Biochemist: The target is glutathione peroxidase: MKSLALAFALCLGAAPALAESAYDFSFEKLEGGELPLAAYKGKVLVVVNTASFCGFTDQYKGMVKLWDAYKDKGVIVIGVPSDDFDQEPGSNAEIKEFCELTYGVDFPMAGKTHVIGKDAHPFYKWAATSFGEDQVPSWNFHKYLIGQDGQIVDSYSAFTGPTGLSGAIDKLLAAPKS

The starting design is a 64-residue minibinder: MTEEEITKALKLAYVEMMTAILNAFLERMGENKSDDEKKEFEAFKKADQARFKAFREFLEARKQ

Folding the sequences together gives this model.
Amino acid sequence: MKSLALAFALCLGAAPALAESAYDFSFEKLEGGELPLAAYKGKVLVVVNTASFCGFTDQYKGMVKLWDAYKDKGVIVIGVPSDDFDQEPGSNAEIKEFCELTYGVDFPMAGKTHVIGKDAHPFYKWAATSFGEDQVPSWNFHKYLIGQDGQIVDSYSAFTGPTGLSGAIDKLLAAPKS
Amino acid sequence: MTEEEITKALKLAYVEMMTAILNAFLERMGENKSDDEKKEFEAFKKADQARFKAFREFLEARKQ
């Protein structure tokens, strides 16, 4: 009798506020297989929704530059192709080939993913609820900056090129990790 | 050239055209994200989607 009541009391009195983090999510890889963000735990993440036929598609060059500058400093750049803005009609194989041949992309890429609306990937639903529904992607090449604790620090529209995040990244890398 | 190679060349040419259009648009946009800039960005997005729609229809017509 008492042991059962004690178990229920402990469950009721101590629901931990375990905040979800970016590292709890997984994408499908562009080339197939899983892209679990848990593999990047403790690293700064730059998550960018992309498209091959957008006016901003040249930002892939900036993403490669950012990746080259920071990949050995605990920063992961992740491209997330999406047709949610009607500019990514190709298969994952076509997206992979185009990105690699045109821009030399060698940072992690997800497979084609929904980033807005009711069908949005769990990562993007989490970003909307945890960081703000007014901060969700409004177009291709929206950027989420995620700190080493897996929480979103800021977001950037297509108007901010990827290398424009360098100052914010440097601040995260210089901050004491507690 | 194979049809695959021609299609890849057409996609690259399209992306280069969009890059030039974007660069012209960005030279006009200021640092300020005013209500006027938001309206201009919405117009740019509509035009960008319309251009890609036409290009996609062109590529589909080539498959015939």

How does it sit?

Structural biologist: Two helices, joined by a loop, lie against the target's Phe53, Phe56, Trp139 and Phe159. The first also reaches target Asp58 and Glu97, while the second hydrogen-bonds to the target's loops. All structures and outcomes here are computed, with no experiment behind them.

Biochemist: Call the best design so far the parent. How does K8I change predicted binding?

Structural biologist: It erodes it. Lys8, on the binder's first helix, forms a salt bridge with target Glu97, which isoleucine cannot make. That loss is a plausible cause, but the variant has no reliable pose.

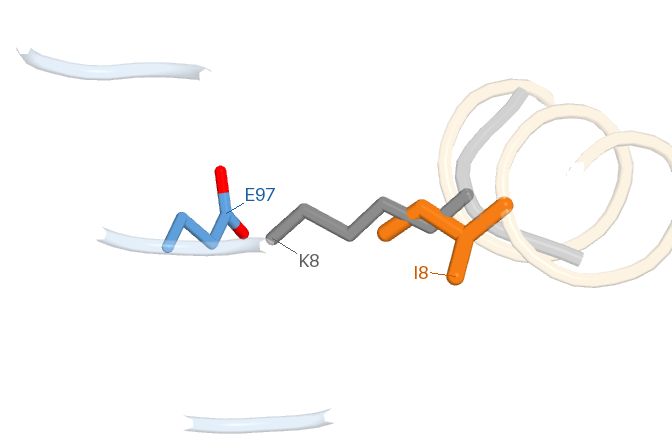
K8I beside target Glu97, with the old side chain gray, the new one orange and target residues blue. Here and below, any dashes link polar atoms that lie close in one sampled model; the text follows the consensus of the predictions, so the two can differ.

Biochemist: I only have budget for improvements. Does D48A with Q49L qualify?

Structural biologist: It doesn't; predicted binding goes down. On the binder's second helix, Asp48 hydrogen-bonds to target Gln87 and the Gly55 backbone, and Gln49 to the target's Phe85 backbone. Neither new side chain can do that, and the variant's placement is uncertain.

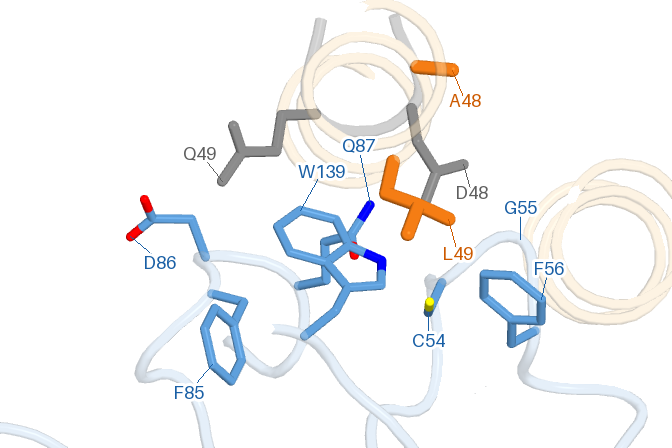
D48A and Q49L laid onto the parent's pose, near target Gly55, Phe85, Gln87 and Trp139.

Biochemist: True or false: F52L with R56L would outperform the parent.

Structural biologist: True, by a large predicted margin, so this becomes the parent. On the binder's second helix, Leu52 keeps phenylalanine's contacts with target Phe53 and Gln87 but gives up Asp86 and Pro89. Leu56 settles against that proline, which arginine only grazes. Compact nonpolar side chains seem to suit this patch, though neither mutation is tested alone.

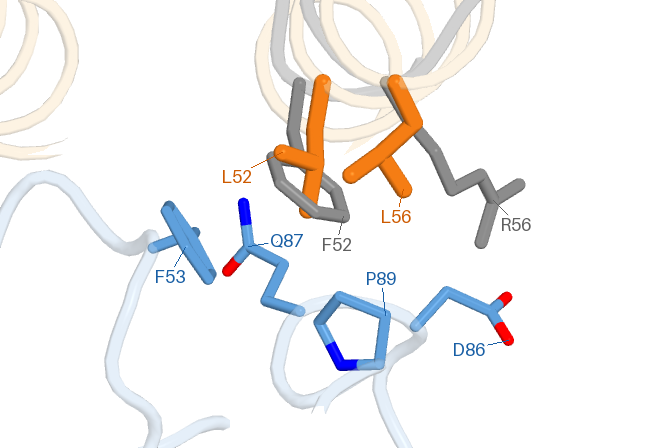
F52L and R56L with target Phe53, Asp86, Gln87 and Pro89.

Biochemist: Does L26V with M29Q outperform this parent?

Structural biologist: No, it is predicted to underperform. Binder Val26 keeps leucine's contact with target Phe159 and adds Phe56, but in the binder's loop Gln29 loses methionine's hold on Phe159. Less nonpolar cover on that ring may be the cost.

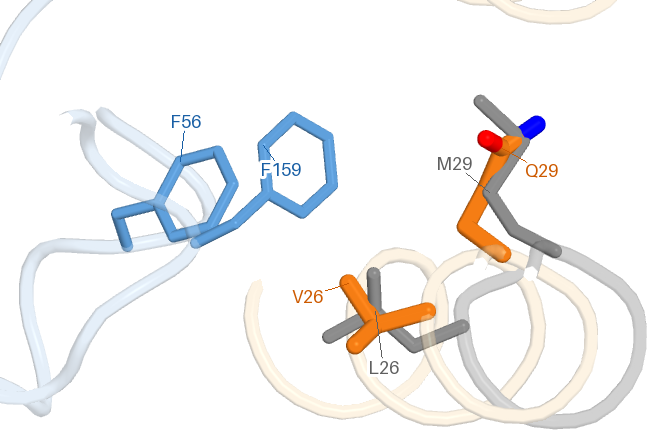
L26V and M29Q with target Phe56 and Phe159.

Biochemist: What is the impact of T19Q?

Structural biologist: Predicted binding strength is about the same, so the parent stays. Thr19, on the binder's first helix, only brushes target Gly55 and Asp58. Glutamine rests against Asp58 and hydrogen-bonds to target Tyr103, without evident benefit.

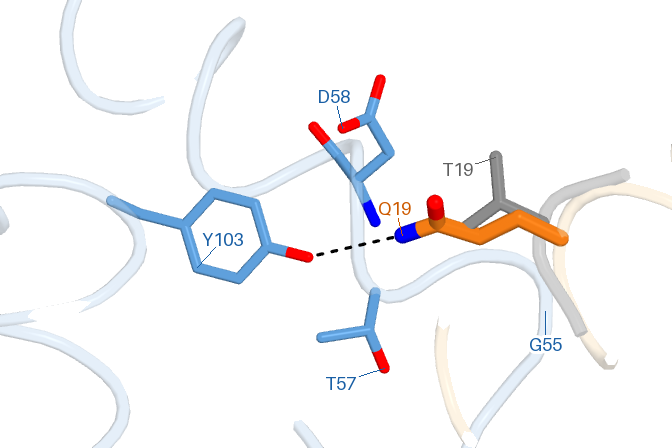
T19Q with target Gly55, Thr57, Asp58 and Tyr103.

Biochemist: Briefly, what does Y14H do?

Structural biologist: It leaves predicted binding much as it is, and isn't kept. Binder Tyr14 lies against target Phe53, which histidine hardly reaches. Binder Met18 gains contact with target Phe53 and Cys54, perhaps compensating.

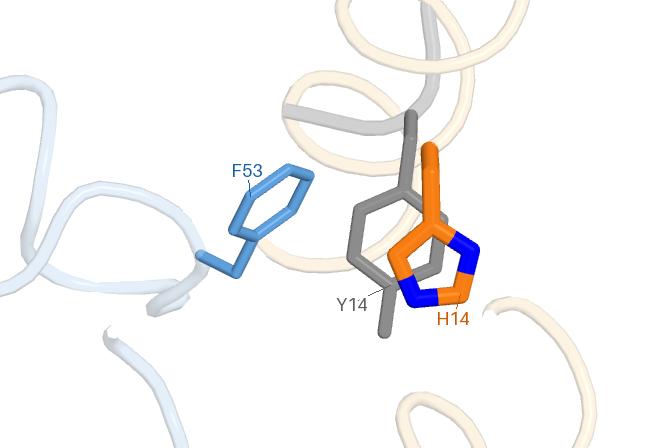
Y14H beside target Phe53.

Biochemist: Does combining K11A, L12F and L56V earn a place in my budget?

Structural biologist: No, predicted binding drops steeply. Binder Lys11 leans on target Phe53 and pairs with Glu94, a double role alanine cannot fill. Phenylalanine adds bulk where binder Leu12 skims target Thr102, and valine shortens the side chain on target Pro89. Without a dependable pose, the cause stays open.

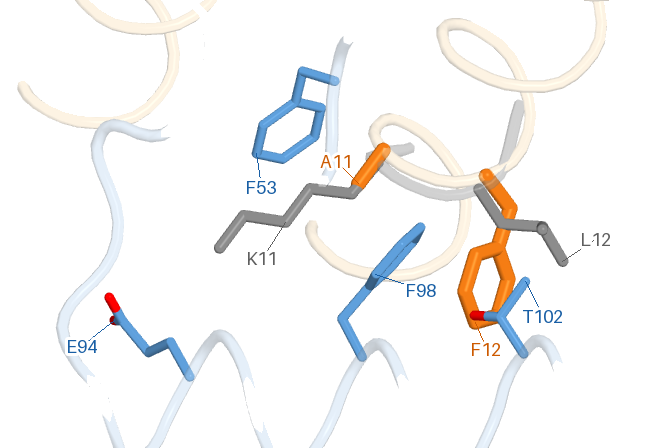
K11A and L12F with target Phe53, Glu94, Phe98 and Thr102.

Biochemist: True or false: L22G would beat the parent.

Structural biologist: True, it is predicted to bind better and is carried forward. Leu22, on the binder's first helix, presses on target Gly55 and Phe56; glycine scarcely meets them. Binder Thr19 now contacts target Thr57, Asn23 hydrogen-bonds to target Asp58, and Phe25 reaches target Phe56. Removing bulk probably lets the helix settle closer, outweighing glycine's usual cost to helix stability.

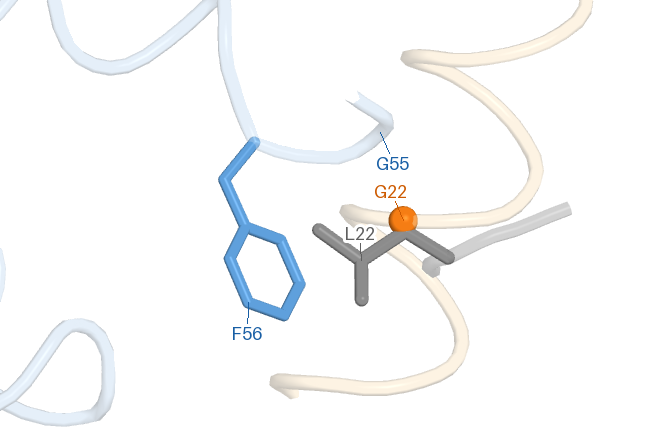
L22G with target Gly55 and Phe56.

Biochemist: Does L56M outperform that design?

Structural biologist: No, they are predicted to perform alike, so leucine stays. Both side chains offer target Pro89 a similar nonpolar surface.

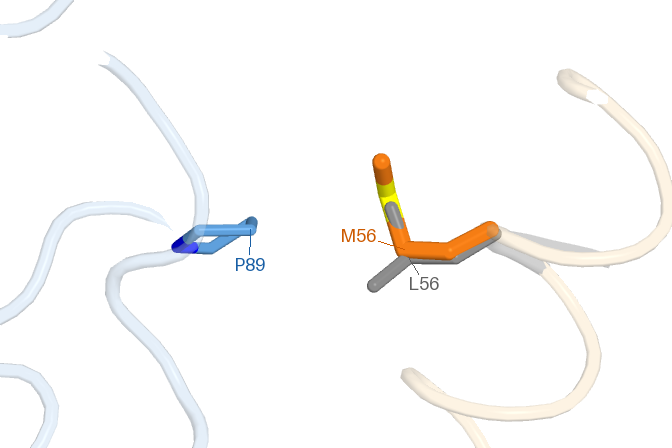
L56M beside target Pro89.

Biochemist: Identify the impact of G22Y with Q49V.

Structural biologist: Predicted binding strength decreases sharply. Binder Tyr22 lies across target Cys54, Gly55 and Phe56, while binder Thr19 and Phe25 lose their packing, as if the ring props the helix away. Binder Val49 contacts target Asp86 in place of Phe85 and Trp139.

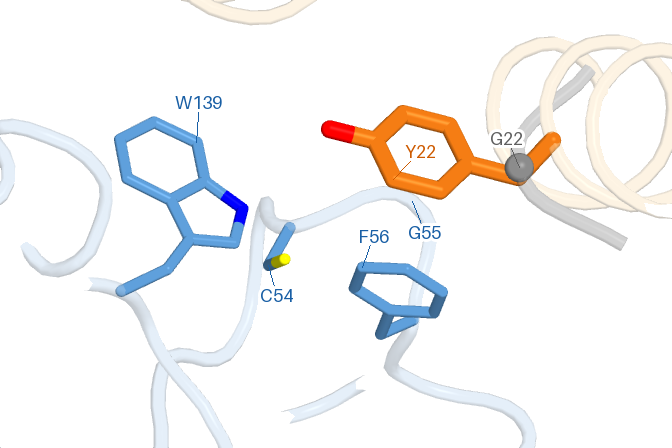
G22Y with target Cys54, Gly55, Phe56 and Trp139.

Biochemist: How does G22I with L26V change things?

Structural biologist: It badly erodes predicted binding. Binder Val26 retains target Phe56 and Phe159, and Ile22 fills the space by target Gly55 and Phe56. Although binder Val15 gains target Thr57, the contacts that accompany glycine disappear, again suggesting crowding.

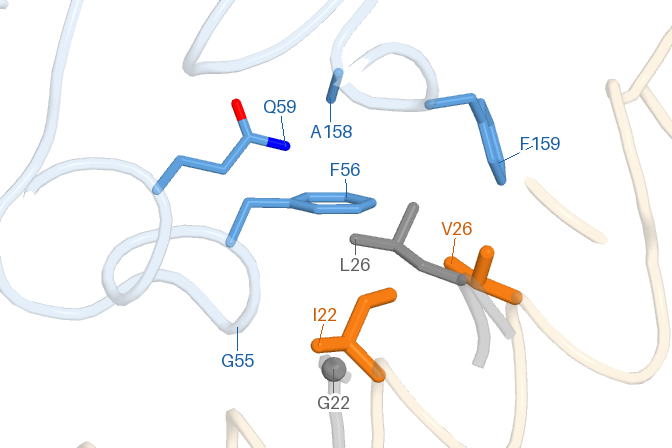
G22I and L26V with target Gly55, Phe56 and Phe159.

Biochemist: Is K8N with Q49Y worth funding as an improvement?

Structural biologist: It isn't; predicted binding goes down. Binder Asn8 loses the salt bridge to target Glu97, and Tyr49 trades target Phe85 and Trp139 for Asp86. Binder Lys45 also loses its hydrogen bond to the target's Ser138 backbone. Either mutation could be responsible.

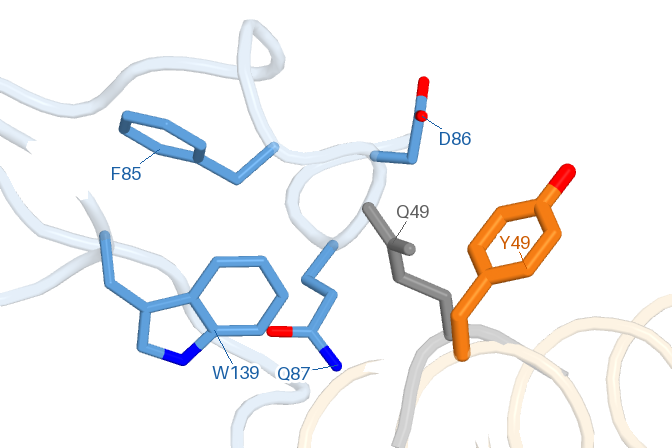
Q49Y with target Phe85, Asp86, Gln87 and Trp139.

Biochemist: Would M18A, T19N and N32P together outperform the parent?

Structural biologist: They are predicted to, and all are kept. Binder Asn19 retains threonine's packing on target Thr57 and Asp58, adding hydrogen bonds to both backbones and to the Asp58 and Tyr103 side chains. Binder Ala18 eases off target Gly55, and Pro32 contacts target Phe159 as asparagine does. Binder Glu31 gains a hydrogen bond to target Ser157, while Met29 leaves target Phe159. The asparagine network is an attractive explanation, but this trial doesn't isolate it.

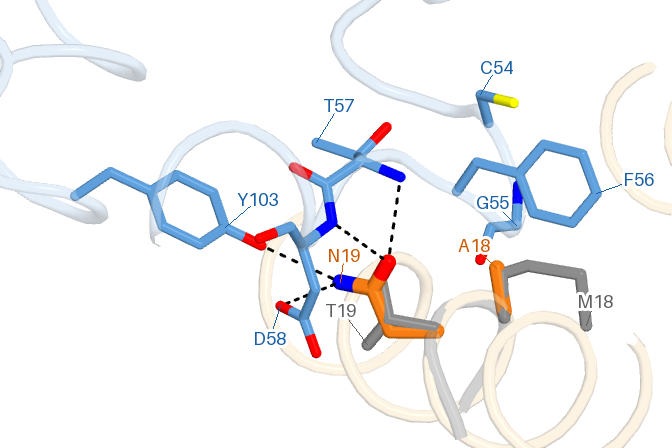
T19N and M18A with target Gly55, Thr57, Asp58 and Tyr103.

Biochemist: Does the N23K, P32N and K33Q variant outperform the new parent?

Structural biologist: No, it is predicted to underperform. Binder Lys23 loses asparagine's hydrogen bond to target Asp58 and only grazes Gly55. In the binder's loop, Asn32 lets go of target Phe159 as Gln33 and Met29 take it up, apparently without making up the losses.

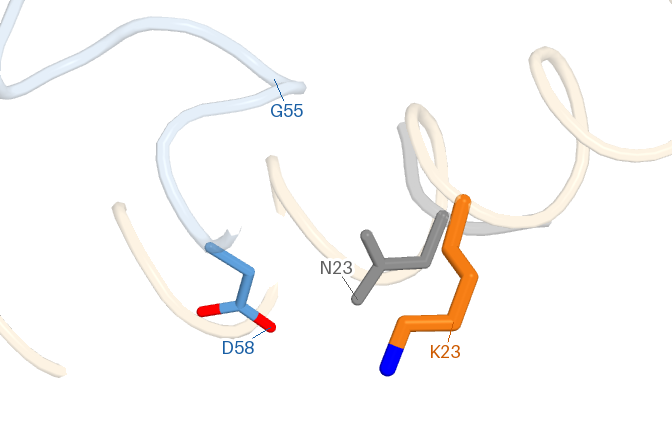
N23K with target Gly55 and Asp58.

Biochemist: What is the impact of K8D, N19D and F41Y?

Structural biologist: Predicted binding strength decreases. Binder Asp8 loses the salt bridge to target Glu97. Asp19 keeps the backbone hydrogen bonds and adds one to target Thr57, but loses those to the Asp58 and Tyr103 side chains. Binder Tyr41 loses target Trp139. Placing acids near the target's own acids probably contributes.

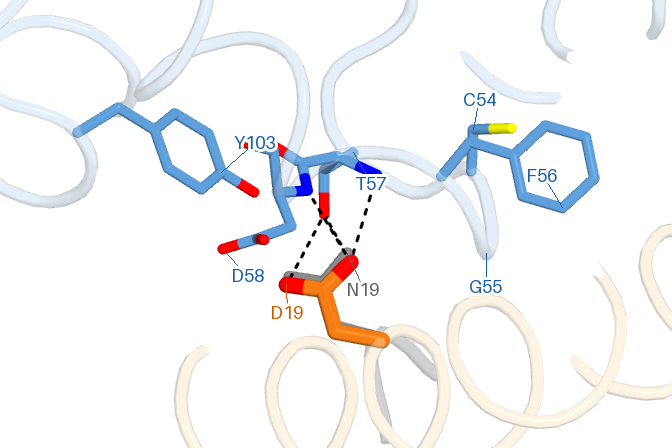
N19D with target Thr57, Asp58 and Tyr103.

Biochemist: What does E31V with D48W do?

Structural biologist: It erodes predicted binding. Binder Val31 loses the hydrogen bond to target Ser157 and most contact with Phe159. Binder Trp48 merely skims target Gly55, Gln87 and Trp139, so bulk seems a poor substitute for aspartate's hydrogen bonds.

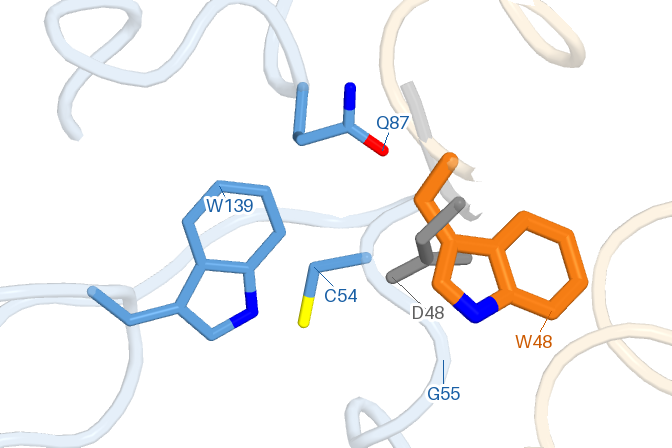
D48W with target Cys54, Gly55, Gln87 and Trp139.

Biochemist: Does P32V qualify for my budget?

Structural biologist: It doesn't; predicted binding falls. Valine still contacts target Phe159, joined by binder Met29, but binder Glu31 loses target Ser157 and Leu12 loses target Phe98. Proline's rigidity may hold the loop in a useful shape.

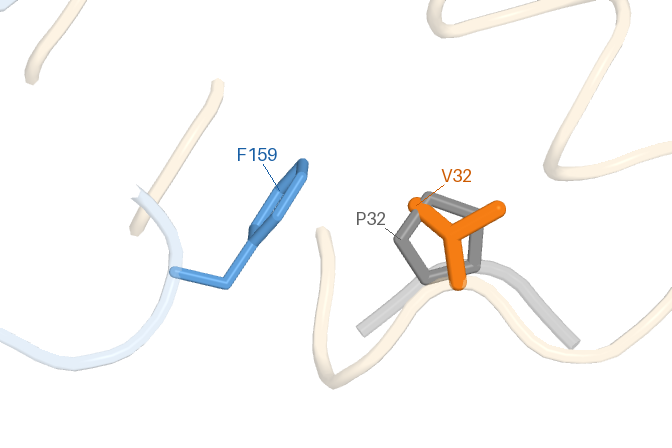
P32V beside target Phe159.

Biochemist: Which design comes out best?

Structural biologist: The one carrying M18A, T19N, L22G, N32P, F52L and R56L: MTEEEITKALKLAYVEMANAIGNAFLERMGEPKSDDEKKEFEAFKKADQARLKAFLEFLEARKQ

It is predicted to bind far better than the start, with a confidently modelled interface.

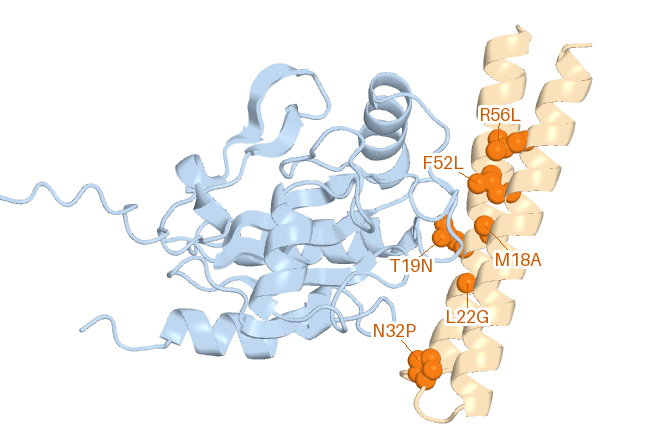
The final complex, target pale blue and binder pale orange, with side chains that differ from the start as orange spheres.

Biochemist: So what does this target want from a binder?

Structural biologist: On the binder's first helix, the predictions favor lysines at 8 and 11 facing target Glu97 and Glu94, asparagines at 19 and 23 bonding to target Asp58, and glycine at 22. They favor nonpolar cover for target Phe56 and Phe159 from binder Phe25, Leu26 and Phe41, with proline at 32 in the loop. On the second helix, they favor Lys45, Asp48 and Gln49 for hydrogen bonds to the target's backbone, and leucine at 52 with leucine or methionine at 56 against target Phe53 and Pro89.

They disfavor bulk at binder position 22, acids at 8 and 19, and nonpolar or aromatic replacements at 48 and 49, though much of that evidence comes from combined mutations.